# A helical minibinder against a SUKH-4 family immunity protein

The surface covered by the binder lay mostly near the C-terminus of the target, a SUKH-4 family immunity protein from Streptomycetaceae. There a helix presented V176, D179, Q180, W182 and H183, with D170 in the loop before it and L185 and F186 in the tail after it. Loops bearing L40, D87, G88 and F89 completed a site that mixed nonpolar side chains with acidic ones.

Target sequence: MPQTLGELIRHDADDLAACALPDAARSTLTWAGLPADLPLFFSADRPDAPPAGGVLADLRTHLRAAGSGIEEPVLDVLAGWTRIGTDGFCVIAVQCTGDERGLGSVWAVHPRTGSGRYVNSSVSAFLLSLELLVTSRAAMPGMDPLAAGAAVTALQSGLAEIDPDAFHKDSTWWNVIVDQMWHGLF

Starting binder sequence: MLTKKEKRRLIVREFIQEVKEEFKDPDSLRIIVQVMRDVTIEIRKFDDEKGLKKFLKNLYYFIRRILRR

Structure prediction before any mutation:
């Protein structure tokens, strides 16, 4: 439970009983929690200030309550997924229905189109990956450009070691984050 | 030795440095990050430096318009 992630938002096991979440995701949300606020990267939903549709809402319910305008066939695919937070641009959600191999995976879902960008194979992998990101970024101030490039390469290698699926496409969430670090956005 | 991917990255890095130097506040950074995420796939499609630089020049004016200078 690292100090570098700041406040961690945990959920009572009783509150999670109504969710469609896989057991591993439930365990992570109960015992470890997710960061309340990592600007530009992730903010966990707060039980005391819930998003539209409630905390840990069914994703279709959330998107309807938020007035998304997403077409019904797309919303039908997202029914049964669980919203866990936002990266400030997209809804971060856990896939809780559909193909067995994808159950428990984490996605960034565009709030206007409903299209998904893969993040991680599990909530625990997502949490470990966020921790590595924060730790690596904390070490970067003052590095010259060569050292900074090496640090981004090392971060990408560490993220892939945590979860190889995070880099299975150029368009995955972590691939874009690492690319933005390479470009110097953050 | 620079691959096409590496050359593209350097061009985009230079662009980002210039944009960040002009628009330093945190609210501007958030908008710039969003815009660059939206065009990530498009940027990766460029084969030539001239085309990419033209695209980024147009993107700069779009960013400047959104941020109202």
């Amino acid at each position: 439970m690292p100090q570098t992630l700041g406040e961690l938002i945990r959920h009572d096991a009783d509150d999670l009983a109504a969710c469609a979440l896989p057991d591993a995701a439930r365990s992570t949300l109960t015992w470890a929690g997710l960061p309340a606020d990592l600007p530009l990267f992730f903010s966990a939903d707060r039980p005391d200030a819930p998003p539209a549709g409630g905390v840990l809402a069914d994703l279709r319910t959330h998107l309807r309550a938020a007035g998304s305008g997403i077409e019904e066939p797309v919303l039908d695919v997202l029914a049964g997924w669980t919203r866990i937070g936002t990266d400030g641009f997209c809804v971060i959600a856990v896939q809780c229905t559909g193909d067995e191999r994808g159950l428990g995976s984490v996605w960034a879902v565009h709030p206007r189109t409903g299209s998904g960008r893969y993040v991680n194979s599990s909530v625990s992998a997502f949490l470990l990956s966020l921790e590595l990101l924060v730790t690596s970024r904390a070490a970067m101030p003052g590095m010259d450009p060569l050292a900074a490039g090496a640090a981004v390469t090392a971060l990408q290698s560490g993220l892939a070691e945590i979860d190889p699926d995070a880099f299975h496409k150029d368009s995955t969430w972590w691939n874009v984050i690492v690319d933005q670090m390479w470009h110097g956005l953050f | 030795m620079l691959t096409k991917k590496e050359k593209r990255r350097l061009i985009v890095r230079e662009f980002i440095q210039e944009v960040k130097e002009e628009f330093k506040d945190p609210d501007s950074l958030r908008i710039i990050v969003q815009v660059m995420r939206d065009v990530t796939i498009e940027i990766r499609k460029f084969d030539d430096e001239k085309g990419l630089k033209k695209f980024l020049k147009n993107l700069y004016y779009f960013i400047r318009r959104i941020l109202r200078r």

The 69-residue binder met this surface with its first and second helices. All structures and changes in binding described here came from a computational model, not from experiment. Each design was made from the best one so far, called the template, and compared with it.

## The flanks of the second helix

Under L29E, predicted binding to the target was essentially unaffected. Binder L29, in the second helix, only grazed target L40 and L185, and glutamate did the same. Binder K20 stopped packing on target L185, at no evident cost. Position 29 seemed peripheral enough to accept a charge, and the template stayed as it was.

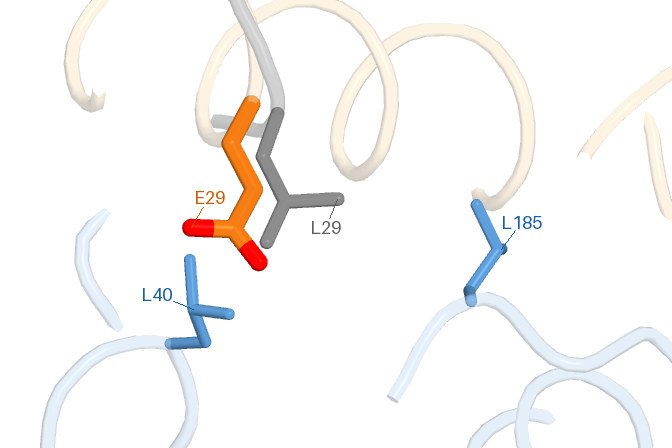
L29E beside target L40 and L185, with the old side chain gray, the new one orange and target residues blue. In every panel, a dashed line is a polar contact in that particular model; a bond that most other predictions lack is treated as absent in the text.

Against the template, R44K likely tied on binding. Farther along the same helix, binder R44 had packed on target D170, hydrogen-bonded to its backbone and formed a salt bridge with target D179. Lysine kept only the salt bridge, and binder V33 lost its packing on target L40. Retaining the positive charge may have been enough, but the edit was not adopted.

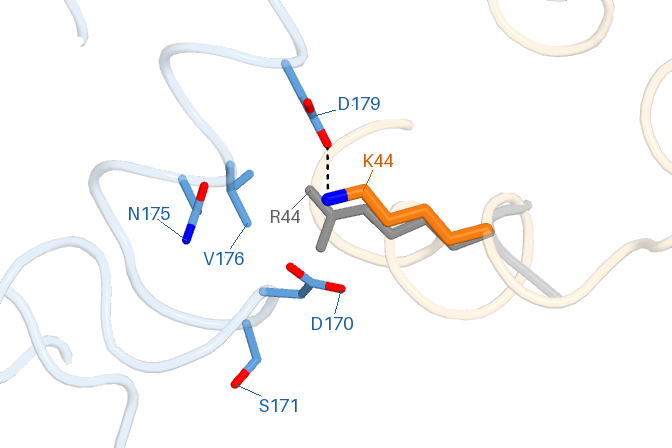
R44K with target D170, S171, N175, V176 and D179.

## The first helix and the neighboring loops

L10K, compared with the template, was predicted to preserve affinity. Neither leucine nor lysine at this first-helix position made a lasting contact with the target, which probably explains why so different a side chain mattered so little. The template kept L10.

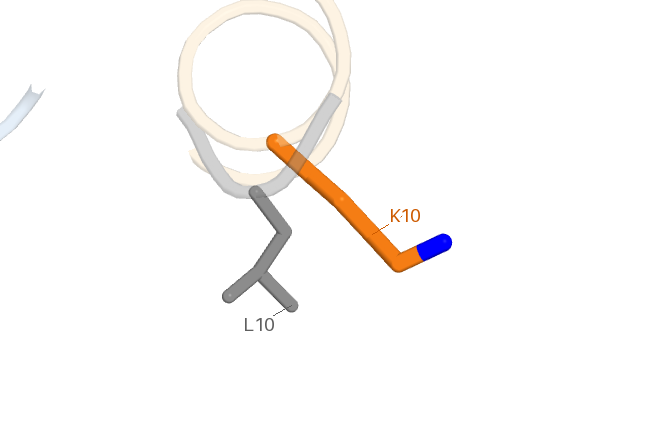
L10K, with no target residue near enough to be drawn.

Our calculations indicated that R30K was roughly neutral toward complex formation. Binder R30, in the second helix, had rested on target L40 and F89 and hydrogen-bonded to the backbone of G88. Lysine merely brushed L40 and F89. The tie suggested that the arginine's contacts contributed little overall, though R30 remained in the template.

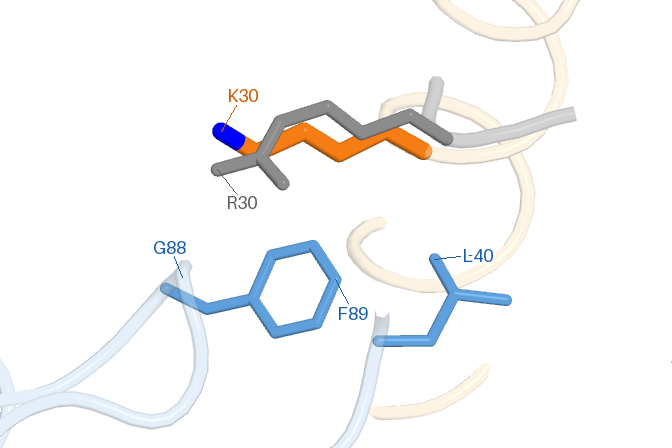
R30K with target L40, G88 and F89.

## The first helix along the target's C-terminal end

With R13K, modelled binding was about the same. Both arginine and lysine packed on target H183, as their long aliphatic stems allow. Elsewhere, binder K20 and V33 lost their packing on target L185 and L40, respectively. The edit was not carried forward.

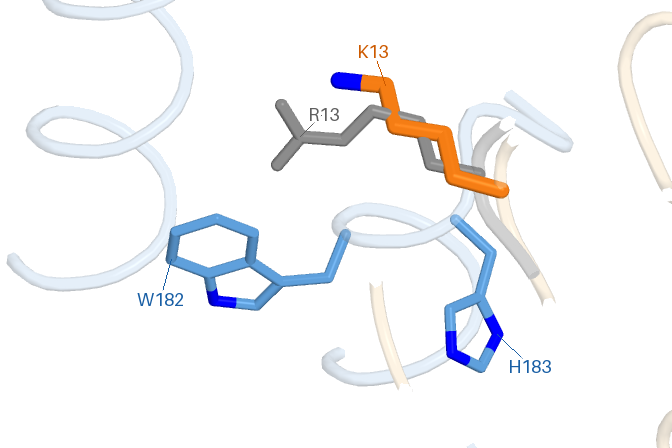
R13K next to target W182 and H183.

Set against the template, R9H was a likely tie on binding. Binder R9, one turn before R13, had formed a salt bridge with target D179 and packed on W182. The shorter histidine instead packed on target H183 and hydrogen-bonded to it. One set of contacts may have compensated for the other, and the template was unchanged.

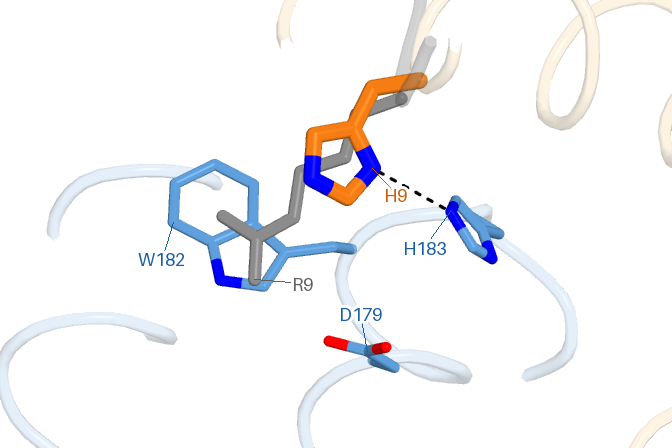
R9H with target D179, W182 and H183.

Relative to the template, I16V was predicted to enhance affinity. Binder I16 had packed on target H183 and L185, and valine, one carbon smaller, kept both partners, while binder K20 lost its packing on L185. A smaller branched side chain may have fitted more comfortably, but the contacts themselves did not explain the gain. This design became the template.

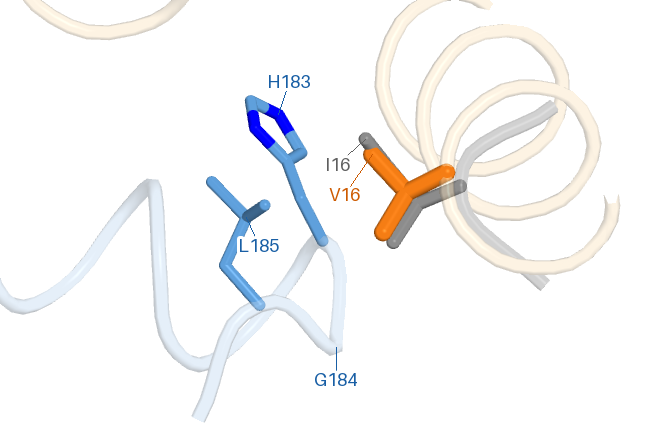
I16V against target H183, G184 and L185.

Our calculations indicated that R9K disfavored complex formation. Lysine still packed on target W182 but lost the salt bridge to D179, despite keeping the charge. Unlike histidine earlier, it found no replacement hydrogen bond, so position 9 may benefit from a polar partner of some kind. The template retained R9.

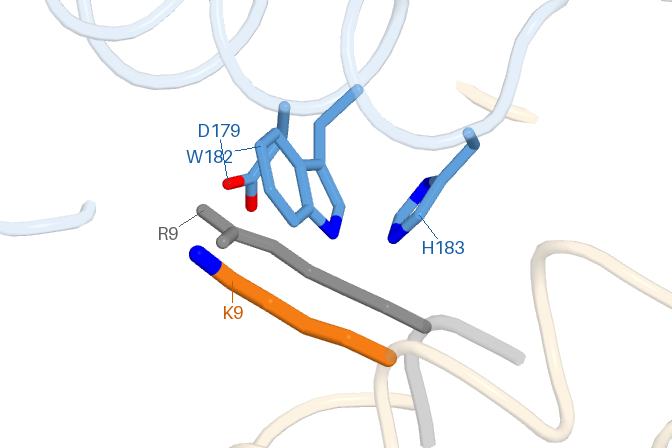
R9K near target D179, W182 and H183.

Under R13T, predicted binding was worse. In this template, binder R13 packed on target H183 and hydrogen-bonded to the backbone of W182, whereas threonine scarcely reached either. Binder R9 also lost its salt bridge to target D179, and new contacts from binder R44 to target N175 and D179 evidently did not compensate. Since lysine had been tolerated, side-chain length seemed to matter here, and R13 stayed.

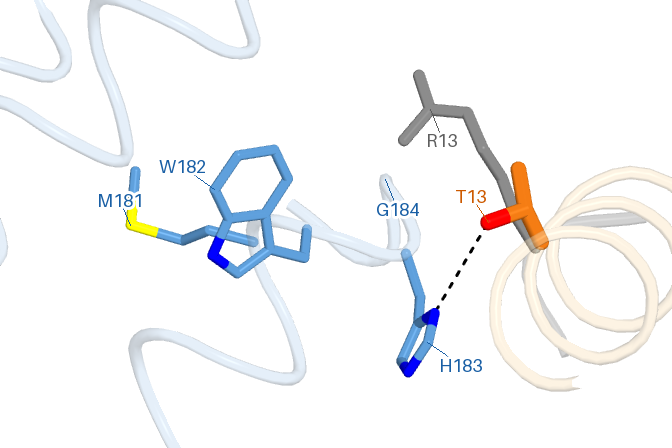
R13T with target M181, W182, H183 and G184.

## The middle of the second helix

Against the template, R37E likely lost on binding by a wide margin. Binder R37 had formed a salt bridge with target D87, hydrogen-bonded to Q180 and the L40 backbone, and packed on F89, V176 and Q180. With glutamate, the model could not place the binder reliably, so no new contacts could be read. Putting a negative charge near target D87 while removing that network was a plausible cause. The edit was discarded.

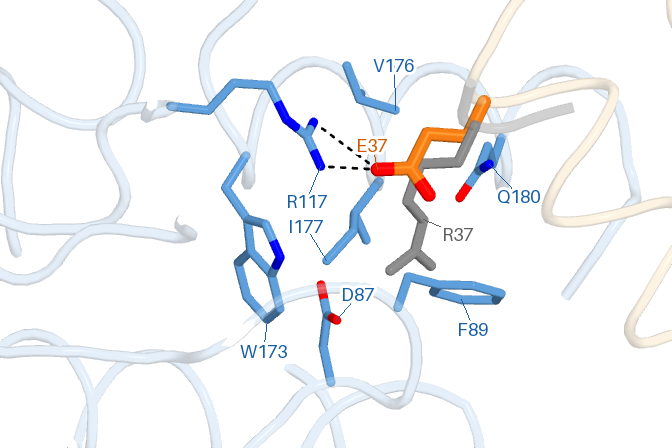
R37E among target D87, F89, R117, W173, V176, I177 and Q180.

Q34F, compared with the template, was predicted to raise affinity. Binder Q34 had packed only on target F89, while phenylalanine spread across L40, D87, G88 and F89. Its broad, nonpolar ring probably covered these loops better. The gain came even though binder R9 lost its salt bridge to target D179 and binder K20 its hydrogen bond to the target L185 backbone. F34 joined V16 in the template.

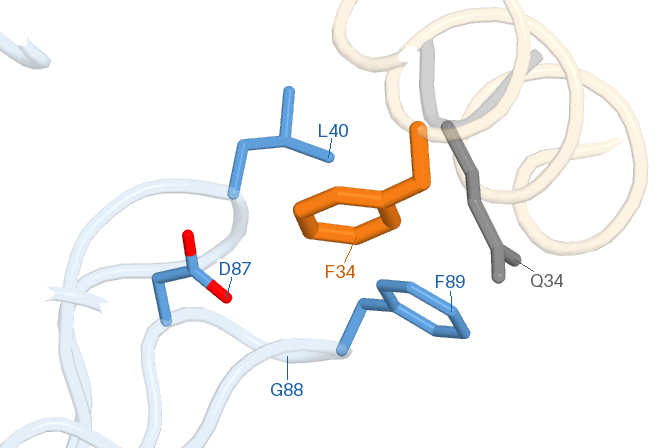
Q34F with target L40, D87, G88 and F89.

Our calculations indicated that R37V strongly disfavored complex formation. Valine made only glancing contact with target R117, V176 and Q180, and the arginine's salt bridge and hydrogen bonds vanished. Binder V16, R30 and V33 also lost packing, while binder K5 and R9 found new contacts around target W182, hinting at a shifted pose. Because a neutral residue also fared badly, charge repulsion alone could not account for the sensitivity of this position. Arginine's reach and polar bonds both seemed important, and R37 was kept.

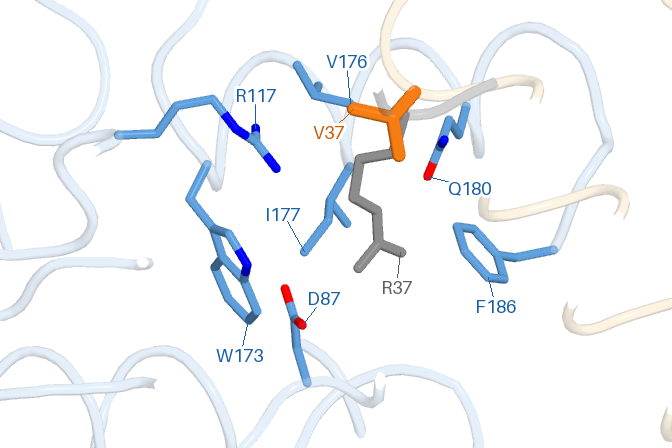
R37V among target D87, R117, W173, V176, I177, Q180 and F186.

Under M36F, modelled binding was far worse. Methionine and phenylalanine both packed on target L185. Binder F34 lost contact with target L40, although binder R9 and R44 gained salt bridges to target D179 and D170, respectively. These changes hardly explained so large a drop; perhaps the rigid ring could not fit where flexible methionine had. The template kept M36.

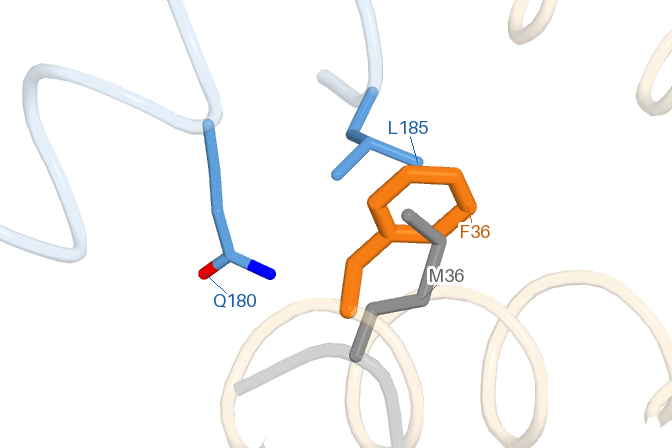
M36F beside target Q180 and L185.

## The second helix near the acidic patch

Against the template, T40N likely won on binding. Binder T40 had packed on target V176, and asparagine kept that contact while its amide added a hydrogen bond to target D179. Binder R9 and R44 also gained salt bridges to target D179 and D170, and binder R37 gained packing on target I177. The same salt bridges had appeared with M36F, so the new hydrogen bond was the more persuasive explanation. This design became the template.

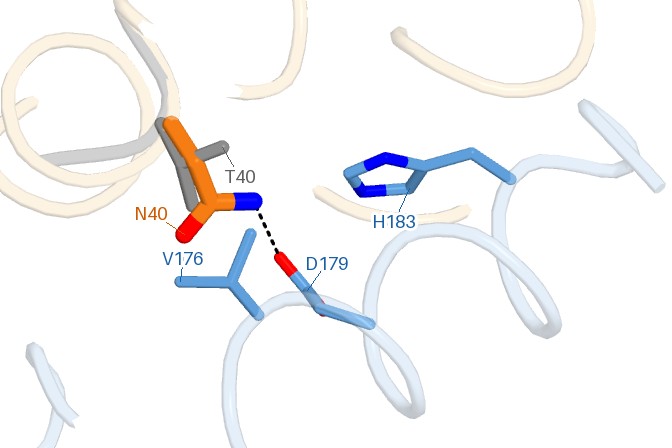
T40N with target V176, D179 and H183.

R44K, now compared with the template containing N40, was predicted to preserve affinity. Lysine kept the arginine's packing and salt bridges with target D170 and D179 but lost its hydrogen bonds to the backbone of D170 and N175. Binder N40 gained packing on target D179, while binder R9 lost its salt bridge there and binder R37 its contact with target I177. As before, positive charge seemed sufficient, and the edit was not adopted.

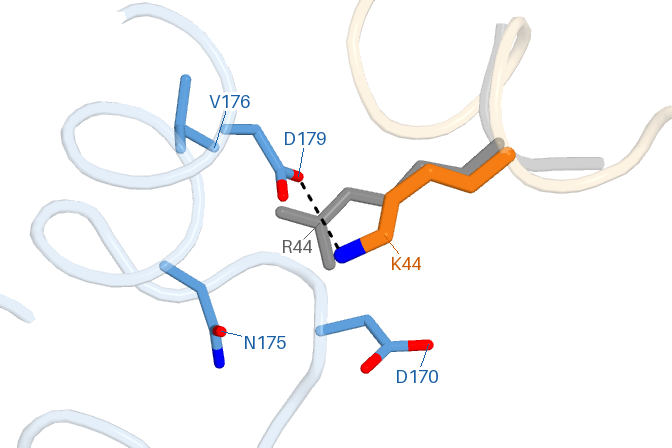
R44K with target D170, N175, V176 and D179.

## The whole interface

The best design carried I16V, Q34F and T40N. It was predicted to bind far better than the starting design, and its interface was modelled with confidence.

Final binder sequence: MLTKKEKRRLIVREFVQEVKEEFKDPDSLRIIVFVMRDVNIEIRKFDDEKGLKKFLKNLYYFIRRILRR

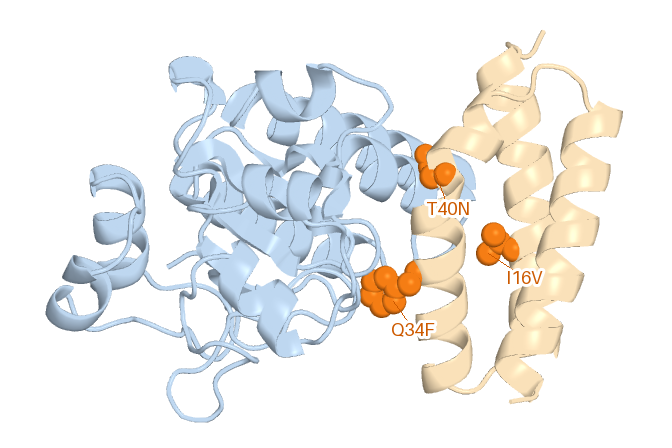
The final complex, with the target pale blue, the binder pale orange and the side chains that differ from the start as orange spheres.

The predictions favored an interface anchored by binder R37, reaching target D87, Q180 and the L40 backbone. Around it on the second helix, they favored an aromatic ring at 34 over the target's L40 and F89 loops, flexible methionine at 36 against target L185, and asparagine at 40 bonding to target D179. Either arginine or lysine served at binder position 44, facing the acidic patch.

On the first helix, the predictions favored valine at 16 against target H183 and L185, a long side chain at 13, and a residue at 9 that made a polar contact, as arginine and histidine did. Binder positions 10, 29 and 30 tolerated the edits tried, while V12, K20, V33 and I41 made contacts but were never varied. The edits to avoid, by these calculations, were above all glutamate or valine at 37 and phenylalanine at 36, followed by threonine at 13 and lysine at 9.